Mutations in a minibinder against TsaE

A helical leucine, set among acidic residues and tyrosines, marked the binding site on the target, the tRNA threonylcarbamoyladenosine biosynthesis protein TsaE from Bacteroidota.

Target sequence: MQLTISSISNLPQAARAIIEHAGNNRIFLFYGDMGAGKTTLIKELCKALGTTDNISSPTFSIVNEYHTAKDKIYHFDFYRLKDQTEALDMGYEEYFYAGAWCFIEWPEKIPDLLPEHYSNITIKVLDDGARLVSIENI

Starting binder, 66 residues: MITVDDEGLTDEELLAELIRAFRRLQRYVYSEPLPRGIADAPPELAAQYEDLKARLRDALIRVAAQ

Modelled complex:
């Protein structure tokens, strides 16, 4: 599935479409350059899932936990990892396989630890400043 | 018991074998409806998982150092 997001006002609709397209997938890998809008899209996904928590990138804490009425949400940012072993040491698998929602920024930092099944999200910035969001279920 | 024989393997070859074995054990420990996680796994399975995780950690370090 591909979505073009030309305005922030289109984000709530885009978030709902992504969740619906994912089906039973709860793990989402976000690819895109710094500043492409990964964290902004993740905030809208969390809102669409019903969280009222303040959402921010966990770049220094590696993972933040949020809640909805029914579910947990884990937001990962692996940007500052020096080494994949830091993900092993934190017990990343207890988060990935807990049945919670997982939104993962910079998954290319843990290439050997990625799950076998996930929704792959790529964000490309177009020449006019719009975002092309590509979603593939794996 | 899932075992990985490291005889005659390069660090990269051993890493590849350890990744495959680690994912196989994850299917038994995490991806199955039951048991869920290390705390709920049979003790022998939990021990195999932790051993394999430690070996994977060491292999990741050796490959990264090259």
């Amino acid at each position: 599935m591909q979505l073009t997001i030309s305005s922030i006002s289109n984000l709530p609709q885009a978030a709902r479409a992504i969740i619906e397209h994912a089906g039973n997938n709860r793990i989402f890998l976000f690819y895109g350059d710094m500043g492409a809008g990964k964290t902004t899209l993740i905030k809208e996904l969390c809102k669409a899932l019903g969280t009222t928590d303040n959402i921010s990138s966990p770049t220094f804490s590696i993972v933040n936990e949020y809640h909805t009425a029914k579910d947990k949400i884990y937001h990962f940012d692996f940007y500052r990892l020096k080494d994949q072993t830091e993900a092993l040491d934190m017990g990343y698998e207890e988060y990935f396989y807990a049945g919670a929602w997982c939104f993962i920024e910079w998954p290319e930092k843990i290439p050997d630890l990625l799950p076998e099944h996930y929704s792959n999200i790529t964000i490309k910035v177009l020449d006019d400043g719009a975002r092309l969001v590509s979603i593939e279920n794996i | 018991m899932i075992t990985v024989d490291d005889e005659g393997l390069t660090d990269e070859e051993l890493l590849a074998e350890l990744i495959r074995a680690f994912r196989r054990l994850q299917r038994y420990v995490y991806s199955e409806p039951l048991p869920r996680g290390i705390a709920d796994a049979p003790p022998e399975l939990a021990a195999q998982y932790e051993d394999l995780k430690a070996r994977l950690r060491d292999a990741l370090i050796r490959v990264a150092a090259q």

All structures and outcomes were computed predictions, untested by experiment.

That leucine, target Leu88, was surrounded by Phe22 from the binder's first helix and Lys53, Leu56 and Arg57 from its second. Binder Arg27, Lys53 and Arg57 formed salt bridges with target Glu116, Glu93 and Asp89, respectively. Each trial applied mutations to the running best, initially this starting binder.

Trial 1. Predicted affinity following Arg23Val/Arg57Thr turned out far lower. Binder Arg23 had hydrogen-bonded to the backbone of target Leu114, while Arg57 had lain against target Thr85 and Leu88 and paired with Asp89. The variant could not be placed reliably. Short, neutral side chains probably supplied neither the reach nor the charge suited to this acidic surface.

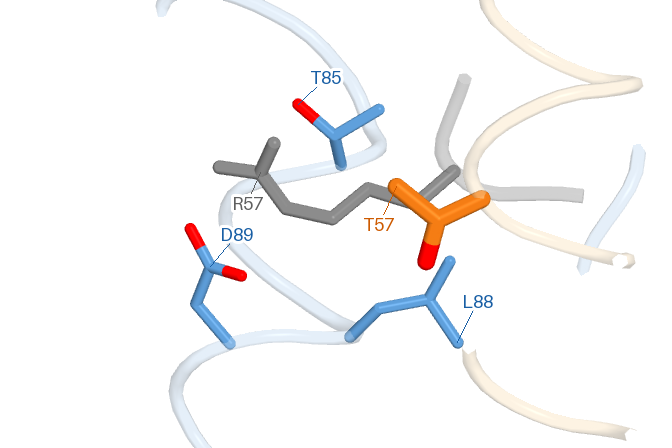
Arg57Thr, with the old side chain in gray, the new in orange, and target Thr85, Leu88 and Asp89 in blue. Here and below, any dashes link polar atoms that lie close in one sampled model; some don't hold up in repeat predictions, and the text doesn't count them.

Trial 2. Leu15Ser/Tyr49Arg/Arg57Asp/Ala64Leu rendered the binder much less potent in the prediction, with no dependable bound structure. Binder Tyr49 had hydrogen-bonded to target Glu93, whereas Leu15 and Ala64 had made little or no contact. An aspartate facing target Asp89 plausibly turned attraction into repulsion, although its effect was not isolated.

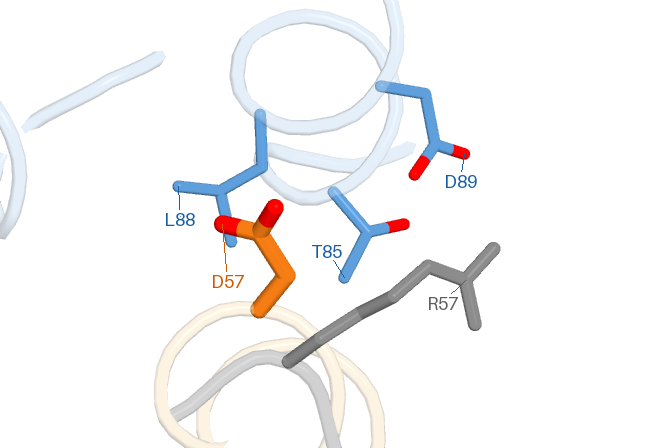
Arg57Asp superposed on the earlier pose, with target Thr85, Leu88 and Asp89.

Trial 3. In the Leu15Tyr/Gln26Ile/Ile38Tyr/Leu60His variant, modelled binding was weaker than in the running best. Binder Tyr15 gained hydrogen bonds to target Gln84 and Asp112, His60 gained one to target Asp83 but left Asp112, and Tyr38 met target Glu94. Position 26 traded its hydrogen bond to target Tyr92 for contact with Tyr97. Binder Lys53 and Arg57 also stopped packing against target Leu88, which may have outweighed the new polar contacts.

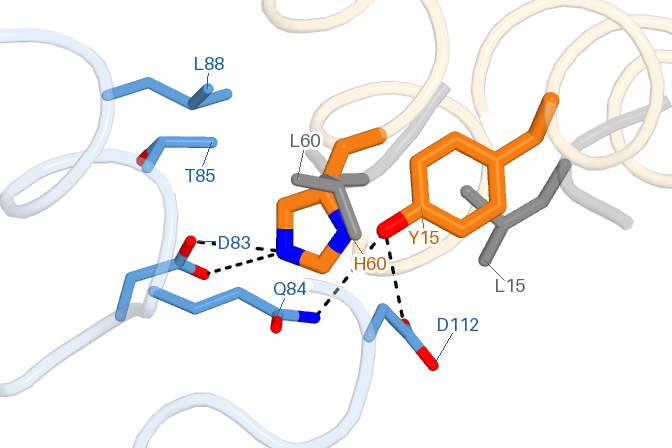
Leu60His/Leu15Tyr with target Asp83, Gln84, Thr85 and Asp112.

Trial 4. Against the target, the Gln26Asn/Arg36Lys variant was predicted to perform better, and it became the running best. Asn26, one methylene shorter than glutamine, gave up the hydrogen bond to target Tyr92 and settled against Glu93 and Tyr97. Binder Phe22 gained packing on target Glu93 as Tyr49 lost it, and Tyr30 lost its hydrogen bond to target Glu94. Loop position 36 made no lasting contact in either form, so a better fit at 26 was the likelier cause.

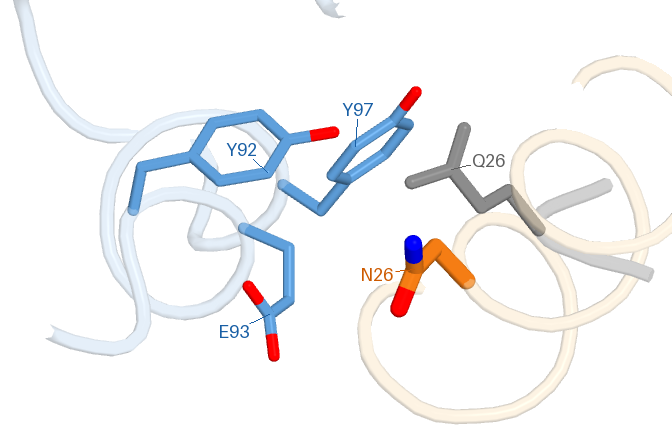
Gln26Asn with target Tyr92, Glu93 and Tyr97.

Trial 5. When Ile19Arg/Arg23His/Asn26Phe/Tyr49Asn was introduced, predicted binding went down sharply. The replaced residues had engaged target Asp112, Leu114, Glu116, Glu93 and Tyr97, spanning much of the site. Histidine and asparagine may have been too short to keep the hydrogen bonds of binder Arg23 and Tyr49, but no reliable complex emerged to show this.

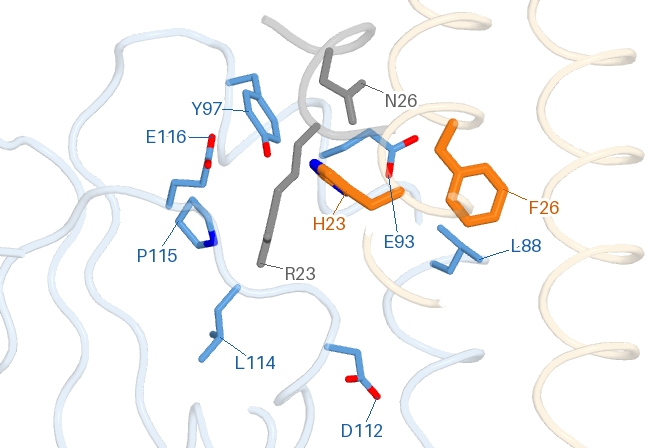
Arg23His/Asn26Phe superposed on the earlier pose, with target Glu93, Tyr97, Leu114 and Glu116.

Trial 6. For the Leu15Arg/Arg27Lys/Tyr30Phe/Leu60Arg variant, computed binding strength shrank greatly, and the binder's placement was uncertain. Binder Arg27 had paired with target Glu116, Tyr30 had covered target Glu94 and Tyr97, and Leu60 had rested on target Gln84, Thr85 and Asp112. Extra positive charge near target Asp112 was evidently not enough, perhaps because two arginines crowded that corner.

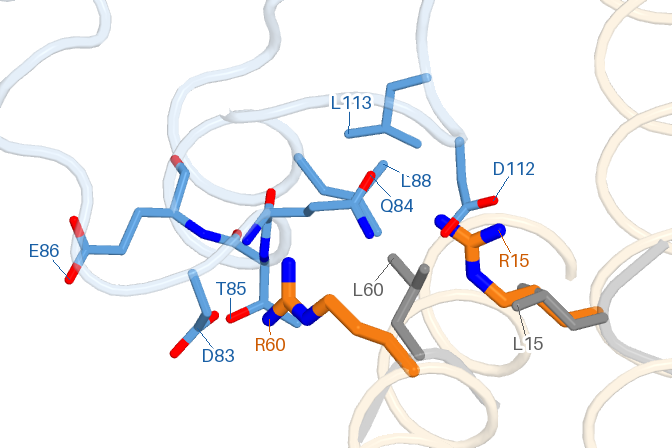
Leu60Arg/Leu15Arg superposed on the earlier pose, with target Gln84, Thr85 and Asp112.

Trial 7. Expected affinity following Leu15Met/Arg27Ser/Leu56Met/Leu60Met turned out lower. The methionines largely reproduced the leucine contacts, although Met60 exchanged target Asp112 for Leu113. Binder Ser27 lost the salt bridge to target Glu116 and only grazed Tyr97. This was the most visible loss, but ordering three flexible methionines may also have carried a cost.

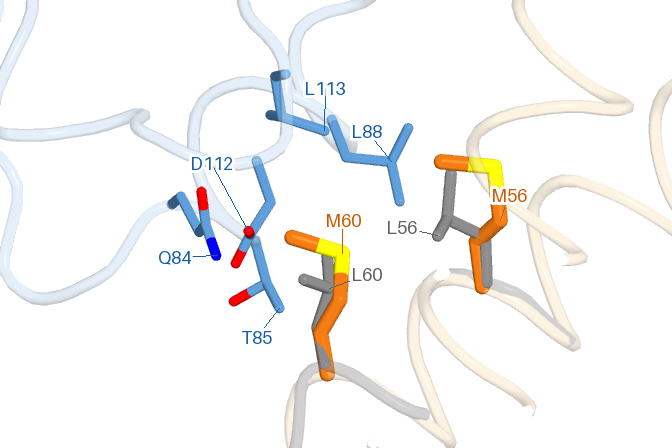
Leu60Met/Leu56Met with target Gln84, Thr85, Leu88 and Leu113.

Trial 8. Asn26Leu/Ile38Val/Ala39Glu/Asp58Glu left the binder with far lower predicted potency and no trustworthy pose. Only Asn26 had consistently touched the target, at Glu93 and Tyr97. Leucine may have suited that partly charged spot less well, and Glu39 added negative charge to a binder facing an acidic site, but the contacts did not explain so large a drop.

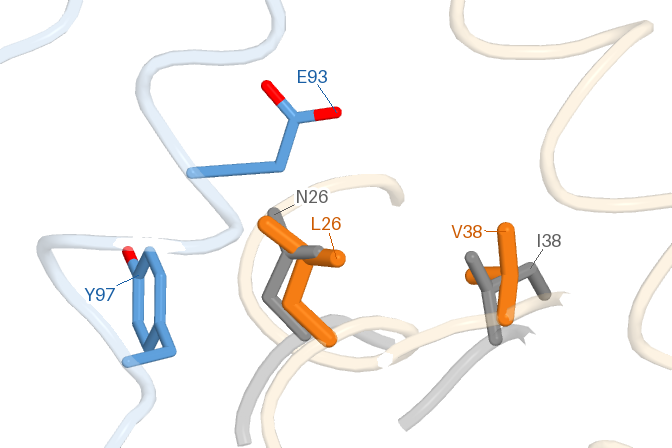
Asn26Leu/Ile38Val superposed on the earlier pose, with target Glu93 and Tyr97.

Trial 9. In the Lys36Arg/Leu60Ile variant, modelled binding was about as strong as in the running best, which was retained. Binder position 36 stayed clear of the interface. Ile60 kept its contacts with target Gln84 and Thr85 but not Asp112, suggesting that this patch tolerated either branched aliphatic side chain.

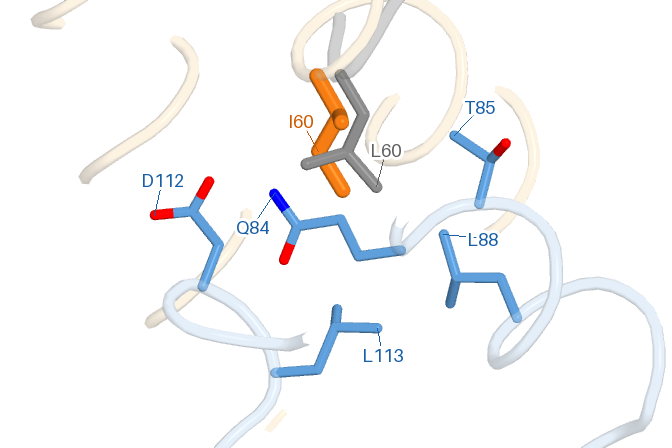
Leu60Ile with target Gln84, Thr85 and Asp112.

Trial 10. The Leu25Ile/Tyr28Leu/Lys36Arg/Leu60Ile variant was predicted to outperform the running best, and all four mutations were carried forward. Here Ile60 kept target Asp112 as well as Gln84 and Thr85, and binder Tyr49 regained its packing on target Glu93. Only Leu25Ile/Tyr28Leu distinguished this variant from that of trial 9. Neither position steadily contacted the target, so the pair presumably acted indirectly, perhaps through the packing of the first helix.

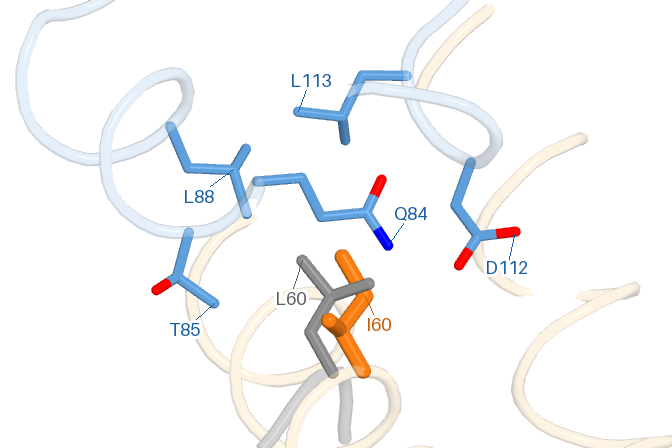
Leu60Ile with target Gln84, Thr85, Leu88, Asp112 and Leu113.

Trial 11. With Asn26Pro/Tyr30Phe, predicted binding went down steeply. Pro26 still touched target Glu93 and Tyr97, but Phe30 lost the latter, and binder Arg27 lost both target Tyr97 and its salt bridge to Glu116. Proline lacks the backbone amide hydrogen that a helix relies on, so it may have distorted this stretch and displaced its neighbours.

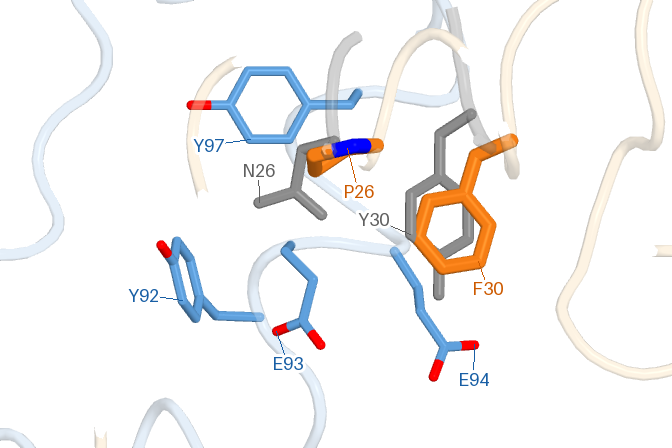
Tyr30Phe/Asn26Pro with target Glu93, Glu94 and Tyr97.

Trial 12. For the Asn26Val/Arg27Tyr variant, the expected strength of binding shrank. Val26 retained target Glu93 and Tyr97, whereas Tyr27 made no persistent contact and binder Tyr30 slipped off target Glu93. As with serine at 27, losing the charge pair with target Glu116 was a likely contributor.

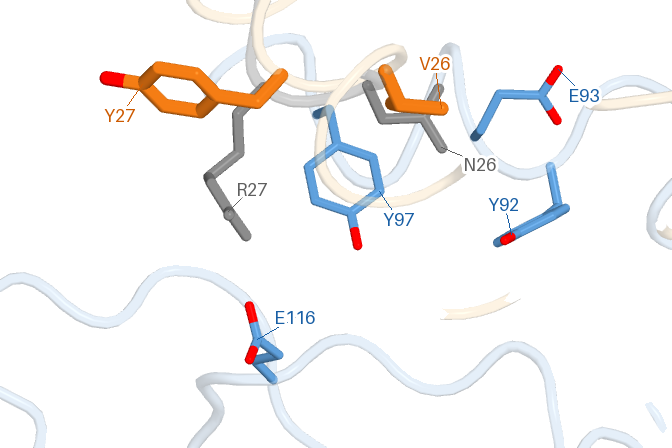
Asn26Val/Arg27Tyr with target Glu93, Tyr97 and Glu116.

Trial 13. Computed affinity following Ile19Pro/Asn26Leu/Leu28Ile/Ala64Gln turned out lower. Pro19 and Leu26 kept their predecessors' partners, Ile28 had none, and Gln64 merely brushed target Asp83 and Gln84. Despite added contacts with target Asp112 and Pro115, binder Phe22, Arg27 and Tyr30 lost target Leu88, Tyr97 and Glu93, respectively. The proline or the larger residue at 26 may have shifted the first helix.

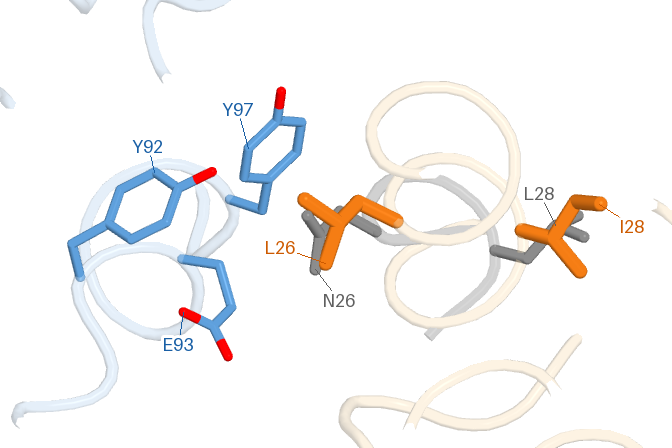
Asn26Leu/Leu28Ile with target Tyr92, Glu93 and Tyr97.

Trial 14. Ile19Tyr/Phe22Tyr/Arg23Val/Arg27Met rendered the modelled binder far less potent. Tyr19 extended from target Asp112 to Leu113 and Leu114, bonding to the Leu114 backbone as Val23 could not. Tyr22 added a hydrogen bond to target Glu93, while Met27 lost the salt bridge to target Glu116. The new bonds apparently could not offset removing both arginines near that glutamate, and burying a hydroxyl at 22 may itself have been costly.

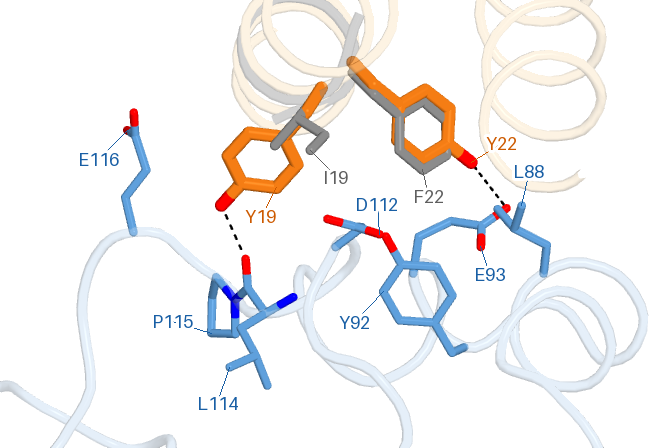
Phe22Tyr/Ile19Tyr with target Leu88, Glu93, Asp112 and Leu114.

Trial 15. In the Asn26Tyr/Arg27Phe/Lys53Arg/Ile61Leu variant, predicted binding was much weaker than in the running best. Arg53 preserved the bond to the target Leu88 backbone and the salt bridge to Glu93, and Leu61 packed against target Thr85. The damage more likely lay in the first helix. Tyr26 hydrogen-bonded to target Tyr97 but left Glu93, binder Tyr30 lost both of those partners, and Phe27 disengaged.

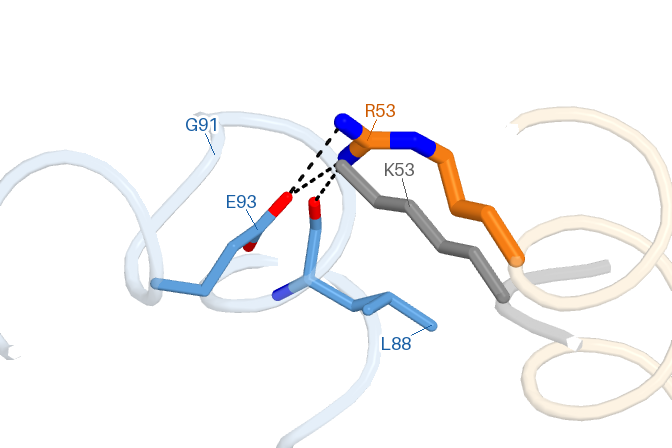
Lys53Arg with target Leu88, Gly91 and Glu93.

Trial 16. Against the target, the Leu15Arg/Arg23Leu/Asn26Tyr/Ile60Asn variant was predicted to perform far worse, and no credible complex formed. A leucine side chain could not donate Arg23's hydrogen bond to target Leu114. Added bulk at 26 and the loss of aliphatic packing against target Gln84, Thr85 and Asp112 may have compounded this.

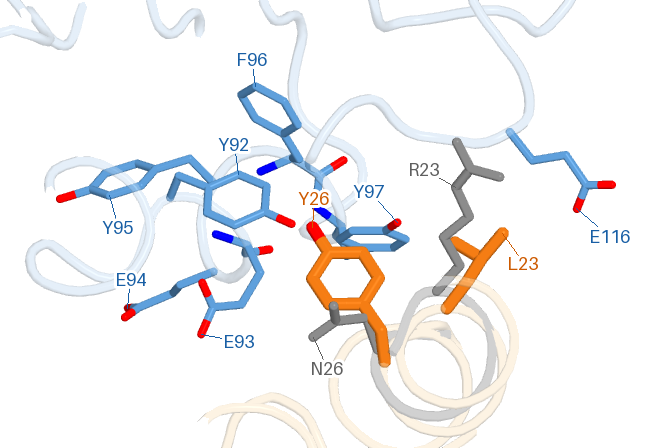
Asn26Tyr/Arg23Leu superposed on the earlier pose, with target Glu93, Tyr97 and Glu116.

Trial 17. When Glu7Arg/Asn26Thr/Leu28Glu/Tyr30Phe was introduced, computed binding went down. Thr26 and Phe30 both kept target Glu93 and Tyr97, Phe30 also kept target Glu94, and binder positions 7 and 28 remained outside the interface. The contacts therefore left the decline unexplained.

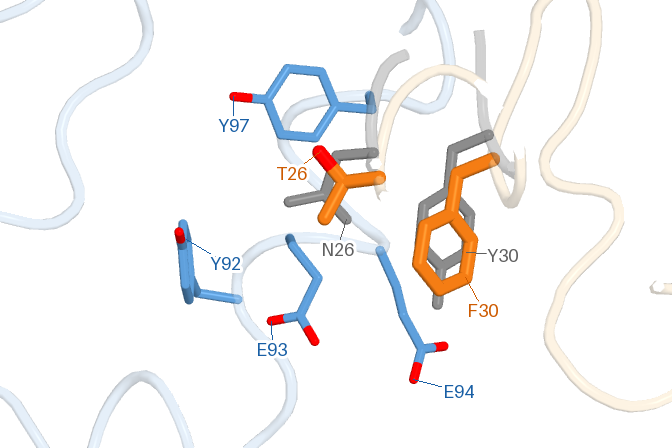
Tyr30Phe/Asn26Thr with target Glu93, Glu94 and Tyr97.

Trial 18. For the Phe22Tyr/Arg23Gln variant, predicted binding strength shrank greatly. Gln23 retained the hydrogen bond to target Leu114 and the contact with Glu116. Tyr22 swapped packing on target Glu93 for a hydrogen bond, and binder Arg27 lost target Tyr97. With so much preserved, the missing positive charge at 23, the cost of stripping water from a hydroxyl at 22, or both may have been responsible.

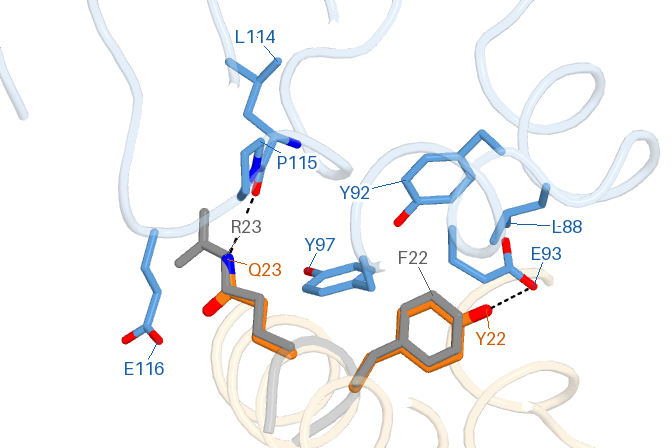
Arg23Gln/Phe22Tyr with target Leu88, Glu93, Leu114 and Glu116.

The best design overall came from trial 10 and was predicted to bind far better than the start. It carried Leu25Ile/Gln26Asn/Tyr28Leu/Leu60Ile, position 36 having returned to arginine. Its confidently modelled interface also included a hydrogen bond from binder Ser31 to the backbone of target Tyr97.

Final sequence: MITVDDEGLTDEELLAELIRAFRRINRLVYSEPLPRGIADAPPELAAQYEDLKARLRDAIIRVAAQ

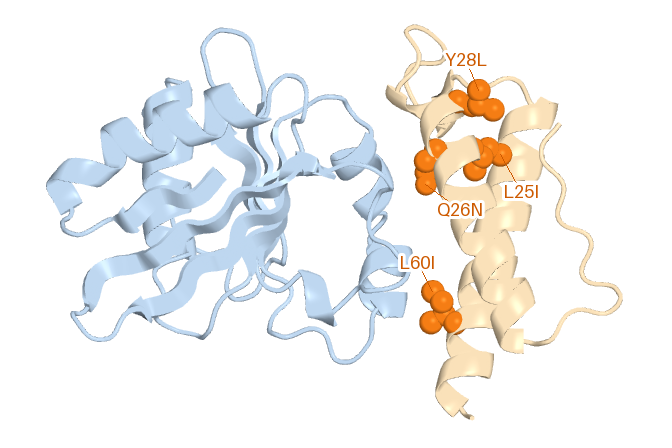
The final complex, with the target in pale blue, the binder in pale orange and side chains differing from the start as orange spheres.

The predictions favored a binder with a nonpolar centre, Phe22 and Leu56 on target Leu88, bordered by long cationic side chains. These were Arg23 at target Leu114 and Glu116, and Arg27, Lys53 and Arg57 paired with target Glu116, Glu93 and Asp89, respectively. They also favored a compact Asn26 and tyrosines at 30 and 49 around target Glu93, with Ile19 on target Asp112 and isoleucine or leucine at 60 on target Gln84 and Thr85. Away from the interface, Ile25 and Leu28 were favored as a pair.

The predictions argued against replacing the arginines at 23, 27 or 57, placing proline in the first helix, or using tyrosine at 22, a hydrophobic or bulky residue at 26, or a polar one at 60. Because every trial combined mutations, these preferences remained inferences, but extra hydrogen bonds repeatedly failed to make up for lost charge or central packing.